Mutating a minibinder against human titin

The target is human titin, with this sequence: MHHHHHHSSKTTLAARILTKPRSMTVYEGESARFSCDTDGEPVPTVTWLRKGQVLSTSARHQVTTTKYKSTFEISSVQASDEGNYSVVVENSEGKQEAEFTLTIQK

The starting minibinder has this sequence: GPSPEQLASWEREDAAYREMPQRQRNKIHGNHRLLTVKEAEAGAARSREARAAILREIEEDERRQDTYREVYFELLRQYREFRARVAAALQ

Folding the sequences together gives this model.
Amino acid sequence: MHHHHHHSSKTTLAARILTKPRSMTVYEGESARFSCDTDGEPVPTVTWLRKGQVLSTSARHQVTTTKYKSTFEISSVQASDEGNYSVVVENSEGKQEAEFTLTIQK
Amino acid sequence: GPSPEQLASWEREDAAYREMPQRQRNKIHGNHRLLTVKEAEAGAARSREARAAILREIEEDERRQDTYREVYFELLRQYREFRARVAAALQ
């Protein structure tokens, strides 16, 4: 019996979203926290977006990315924060995108 | 080179390493579906008190999700180490 194994010292995995951010409804003035679980080798980069613009840490926004999870948080939400958002997870082997929605009640 | 017996043993071990992470990923996805439903329920709650109760349930389930995630990535780490050991033995 001939048994053929191809083994590489380098293992890669296309970037993927294991769990997409959940859409949510919050009251004005509350915080809204979105997260996604990610997988991939090399470790993926994660980009949060609204209307095509990259969201980064700022006065009311906090983006925190670890090896397998990324979070985007809005402190003290305002009516202008309502709408559609997306997250892109990417490495050299692949790319995935997910959309989610923030709804704000008064 | 490794014996046919060693190769067969590695194939059995590889199959086990592939199965365990998949089972854990299934738990992650199942809990995520539950969280999605609870998030919608929180948004539709008829009172702030009812909403707060659902949000506490969500927090508990998110802690469970963290546990599932930790186990999943530890299993992936063990698999990568197994694959590296096999690769070294084949050189």

All structures and binding effects described here are model predictions, and experiments might show something different.

The first mutant, Leu76Arg, is predicted to improve binding. In the binder's second helix, Leu76 only grazes titin's Asp39. Arginine forms salt bridges with the target's Asp39 and Glu41 and a hydrogen bond to its Tyr68, while binder Arg80 also picks up Glu41. A long, positive side chain apparently suits this acidic patch, and the mutant becomes the working design.

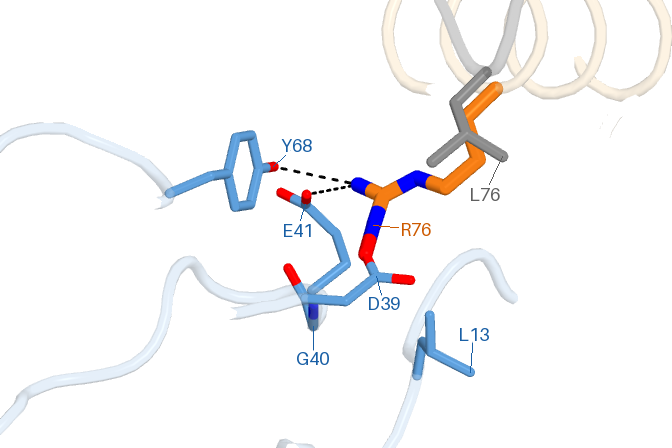
Leu76Arg near titin's Asp39, Glu41 and Tyr68, with the old side chain gray, the new one orange and target residues blue. The close-ups each come from a single predicted structure, whose polar contacts are dashed; some don't hold up in repeat predictions, and the text doesn't count them.

Adding Arg25Glu, Glu39Gln and Arg80His together is favored by the calculation. In the first helix, Arg25 sits close to the like charge of titin's Arg16; glutamate makes a salt bridge there and still rests against target Leu18. Binder Gln39 exchanges a salt bridge to target Arg22 for a hydrogen bond, and His80 leaves titin's Glu41 to lie against its Thr11 and Leu13. The charge reversal is a plausible source of the gain, though this mutant alone cannot assign credit. All three mutations join the working design.

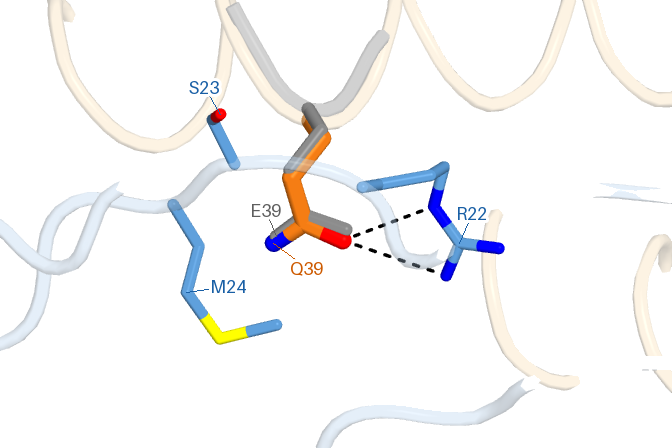
Glu39Gln beside titin's Arg22, Ser23 and Met24.

Tyr72His is expected to hurt binding. From the second helix, the tyrosine hydrogen-bonds to titin's Arg16 and Asp39, whereas histidine scarcely reaches Asp39. The shorter side chain probably cannot span the gap, so Tyr72 stays.

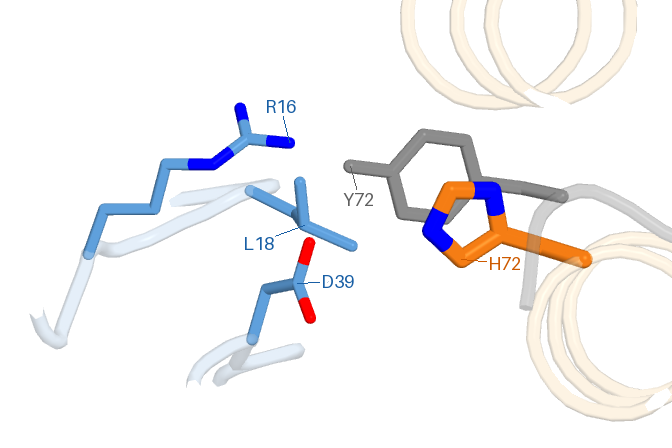
Tyr72His with titin's Arg16, Leu18 and Asp39.

The calculation disfavors Glu25Arg, a return to the starting residue. The salt bridge to titin's Arg16 gives way to neighboring positive charges, and binder Ile28 and His29 lose their packing against target Leu18. This isolates position 25 and supports the idea that charge pairing contributes to the earlier triple mutant's gain. Glu25 is kept.

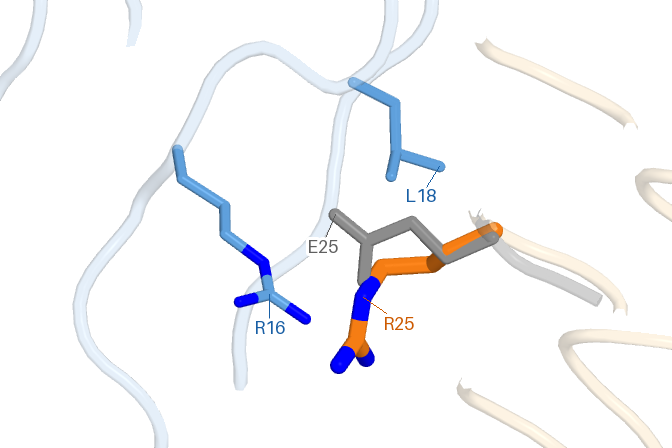
Glu25Arg next to titin's Arg16 and Leu18.

Glu81Leu leaves predicted binding about the same and is not adopted. Neither side chain makes a lasting contact with titin from this second-helix position. Binder Glu62 loses its salt bridge to target Arg33, at no evident cost.

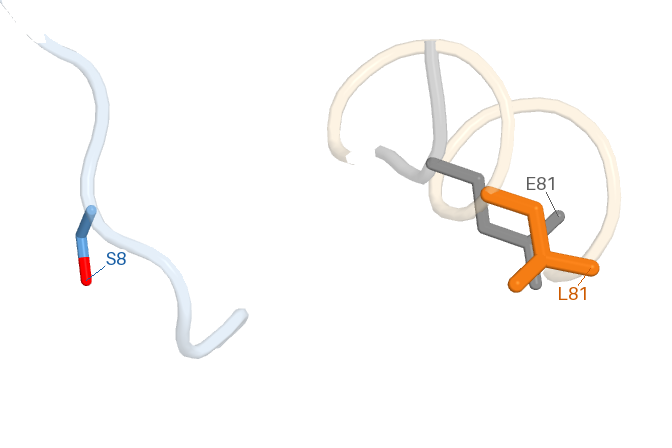
Glu81Leu shown with Ser8 of the target.

Ile28Leu, His32Trp and Ala84Leu in combination are predicted to diminish binding. Binder Ile28 rests against titin's Leu18, which leucine only brushes. Trp32 preserves the histidine's contacts with target Thr19 and Arg22 and its hydrogen bond to the Lys20 backbone, while Leu84 hardly meets the target. Binder His29 and Gln39 also lose packing, so the new shapes may unsettle the first helix, but no single mutation can be blamed. None is retained.

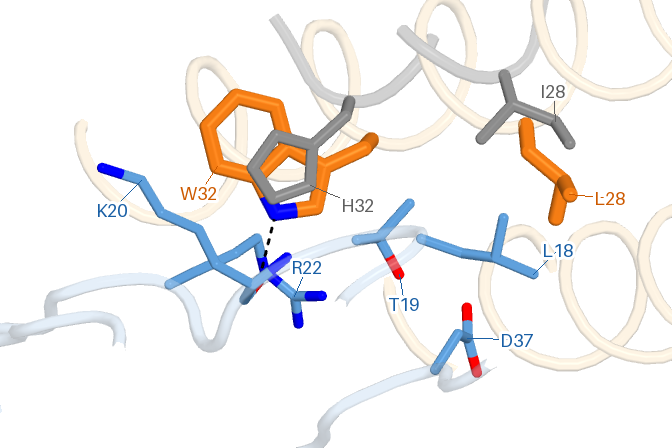
His32Trp and Ile28Leu along titin's Leu18, Thr19, Lys20 and Arg22.

With Arg85Tyr, the calculation shows essentially no change. This second-helix position has no persistent partner on titin with either residue, which probably explains the indifference. The working design keeps arginine.

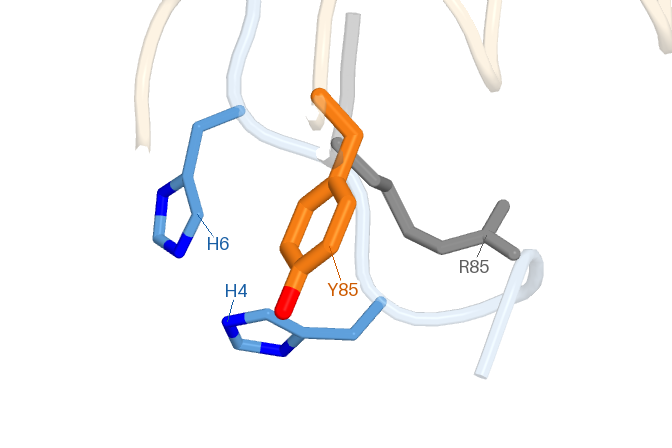
Arg85Tyr shown with His4 and His6 of the target.

Arg69Ala is predicted to be roughly neutral. The arginine, in the second helix, forms a salt bridge with titin's Asp37 but also lies near its positive Lys69, and alanine engages neither. Losing an attraction and a repulsion together may balance out. The mutation is not carried forward.

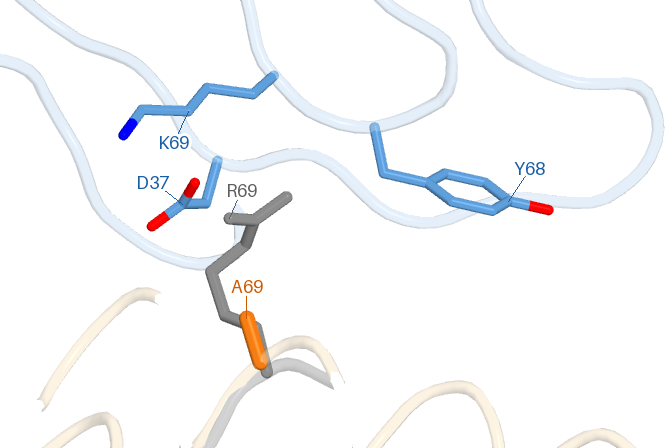
Arg69Ala with titin's Asp37, Tyr68 and Lys69.

A mutant carrying Glu25Arg, Gln39Glu and Arg48Pro is predicted to impair binding. Binder Glu39 regains its salt bridge to titin's Arg22, but Arg25 again faces target Arg16, and Pro48 gives up the contact with target Tyr27. Proline may also disturb the second helix. Since Glu25Arg is unfavorable by itself, the effects of the other two remain uncertain, and the set is dropped.

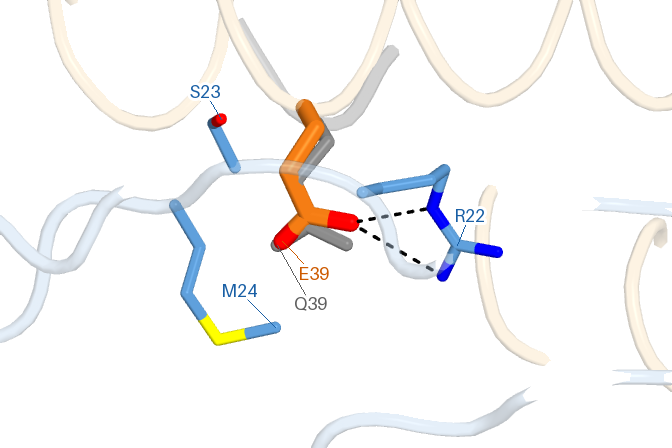
Gln39Glu beside titin's Arg22, Ser23 and Met24.

Glu62Asp makes little difference to computed binding. From the second helix, glutamate bridges to titin's Arg22 and Arg33, while the shorter aspartate holds only Arg22. The Arg33 pairing again looks dispensable, but with nothing gained, Glu62 remains.

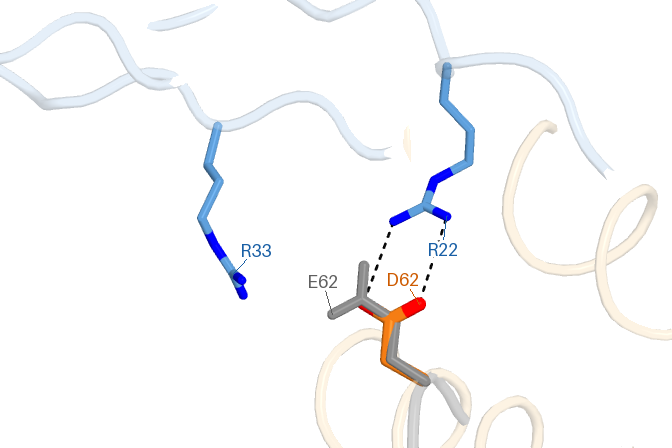
Glu62Asp with titin's Arg22 and Arg33.

Together, His32Ser, Gln65Tyr and Arg76Glu are expected to hurt binding. The small Ser32 loses the hydrogen bond to titin's Lys20 backbone and most of the histidine's packing. Glu76 forfeits the salt bridges to target Asp39 and Glu41 and puts a negative charge beside Asp39. Binder Tyr65 does gain hydrogen bonds to titin's Thr19 and Asp37, but the losses seem to outweigh them, and the working design is unchanged.

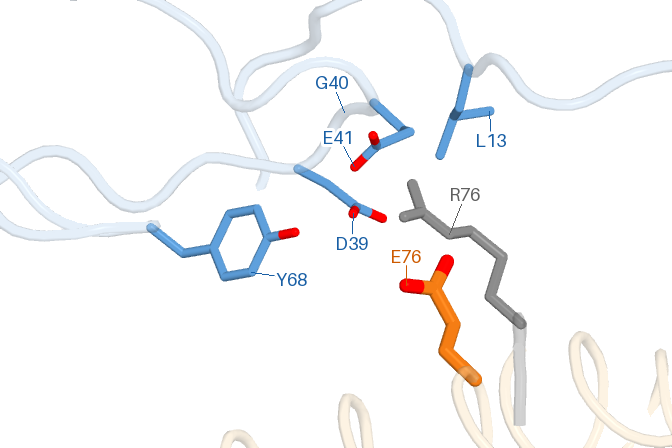
Arg76Glu near titin's Leu13, Asp39, Glu41 and Tyr68.

The calculation neither favors nor disfavors Gln65His. In the second helix, glutamine only skims titin's Thr19 and Asp37, whereas histidine lies against the former and hydrogen-bonds to the latter. Meanwhile, binder Arg51 loses its hydrogen bond to the target's Thr25 backbone, and Glu62 its bridge to target Arg33. These changes may offset each other, and Gln65 stays.

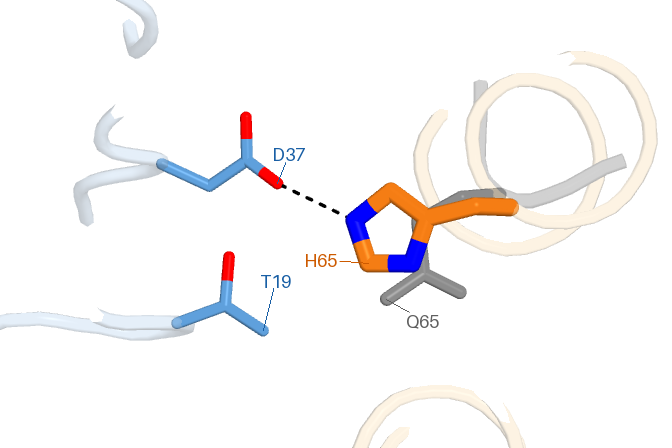
Gln65His next to titin's Thr19 and Asp37.

Glu25Ile, Gln65Asn and Phe73Tyr are jointly predicted to diminish binding sharply. Ile25 still contacts titin's Leu18 but cannot pair with its Arg16, and binder Ile28 and His29 lose their packing against that leucine. Asn65 remains marginal. Tyr73 keeps the contact with target Tyr68, adding one with Leu18 and a hydrogen bond to titin's Thr38 backbone. The missing acid at position 25 is a reasonable suspect, although the contacts do not fully explain so large a drop. The mutant is set aside.

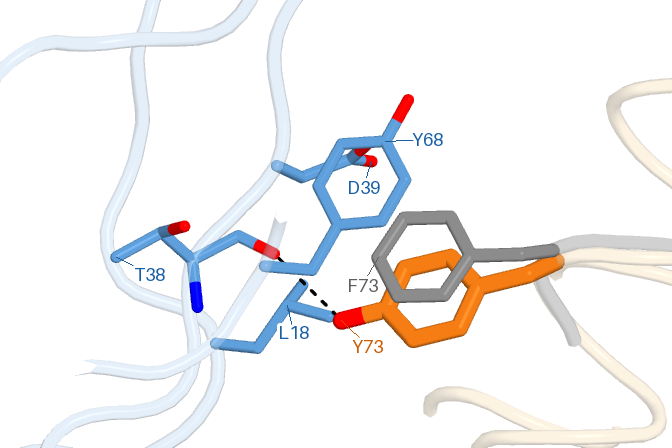
Phe73Tyr among titin's Leu18, Thr38, Asp39 and Tyr68.

Predicted binding holds steady with Glu81Asp. Like glutamate and leucine, aspartate finds no stable partner on titin here, suggesting that this position matters little to the interface. The working design retains Glu81.

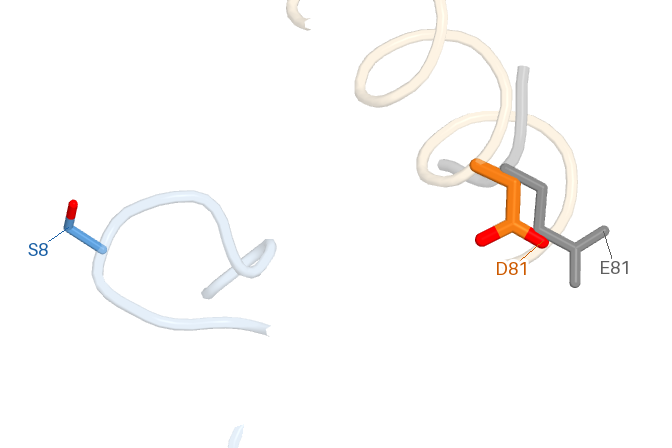
Glu81Asp shown with Ser8 of the target.

Glu62Tyr is disfavored by the calculation. Tyrosine loses the salt bridges to titin's Arg22 and Arg33 and makes only glancing contact with its Ser35. Because aspartate is tolerated while pairing with Arg22 alone, an acid facing Arg22 is probably what counts, though the ring's bulk could contribute. Glu62 is kept.

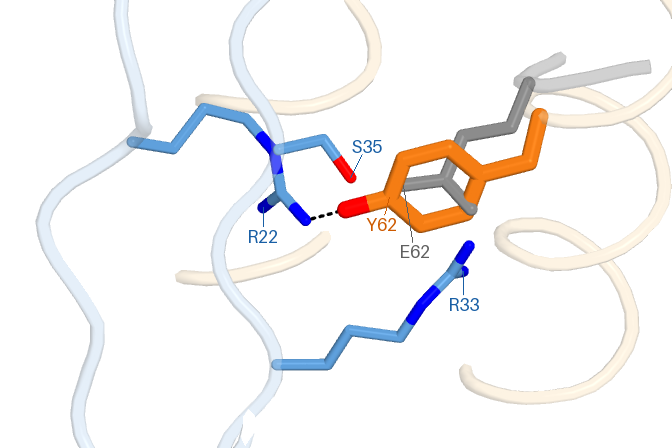
Glu62Tyr with titin's Arg22, Arg33 and Ser35.

Combining Gln39Tyr, Arg51Tyr and Ala84Ser is predicted to impair binding severely. Tyr39 still leans on titin's Arg22 but loses the hydrogen bond to it and the contact with target Met24. Tyr51 abandons all of the arginine's interactions with titin: the Glu30 salt bridge, the Tyr27 packing and the Thr25 backbone hydrogen bond. Ser84 is peripheral. Binder His32 and Thr36 gain hydrogen bonds to target Arg22, apparently without compensating. The loss of Arg51 may weigh most, but it is not tested alone, and all three mutations are discarded.

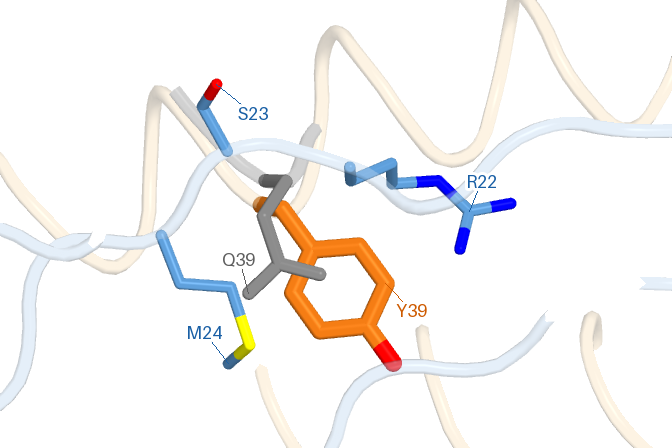
Gln39Tyr beside titin's Arg22, Ser23 and Met24.

The set of Glu25His, Phe73Ser and Ala84Thr is strongly disfavored by the calculation. The binder can no longer be placed reliably on titin, so there are no new contacts to interpret. Removing both the acid that pairs with target Arg16 and the ring that meets target Tyr68 could be responsible, but that is conjecture. These mutations are not kept.

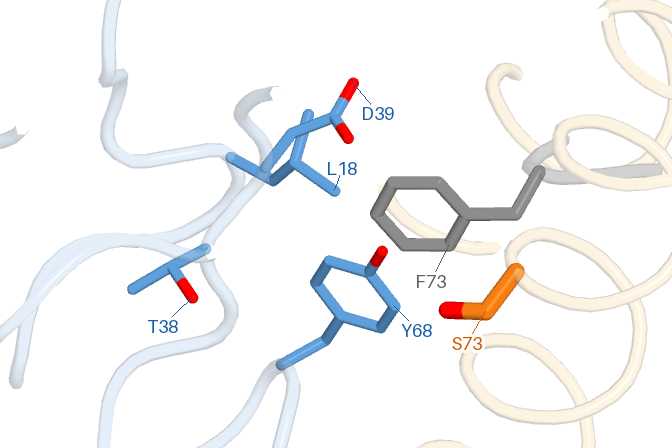
Phe73Ser shown with titin's Leu18, Thr38, Asp39 and Tyr68.

The best design overall carries Arg25Glu, Glu39Gln, Leu76Arg and Arg80His. It is predicted to bind far better than the starting design, and its interface is modelled with confidence.

Its sequence is: GPSPEQLASWEREDAAYREMPQRQENKIHGNHRLLTVKQAEAGAARSREARAAILREIEEDERRQDTYREVYFELRRQYHEFRARVAAALQ

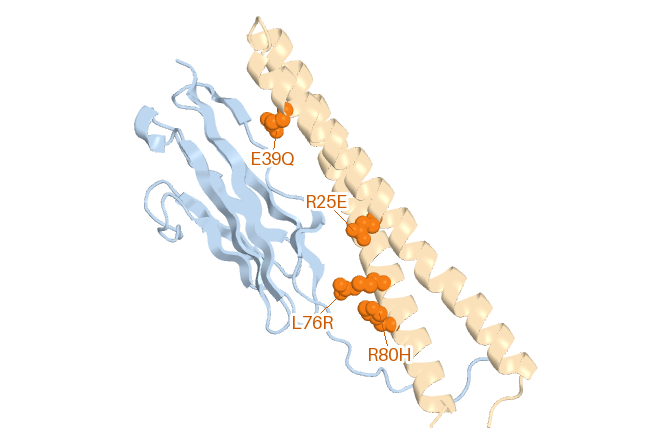
The whole final complex, with titin pale blue, the binder pale orange and the side chains that differ from the start as orange spheres.

The predictions favor a binder that matches titin's local charges. The clearest preferences are glutamate at binder position 25, facing target Arg16, and arginine at 76, facing target Asp39 and Glu41. Position 62 does well with either acid opposite titin's Arg22, and position 72 prefers tyrosine, which reaches the target's Arg16 and Asp39.

The modelled interface also rests on binder Ile28, His29 and His32 along titin's Leu18 to Arg22, Gln39 at its Arg22 and Met24, Arg48 and Arg51 around its Tyr27 and Glu30, Phe73 against its Tyr68, and His80 by its Thr11 and Leu13. These are sensible to preserve, though none is tested individually. Binder positions 65, 69, 81 and 85 tolerate the single mutations tried without benefiting from them. The predictions argue against a positive charge at 25, histidine at 72 and tyrosine at 62, and, less directly, against an acid at 76 or giving up the key charge pairs for extra aromatic contacts elsewhere.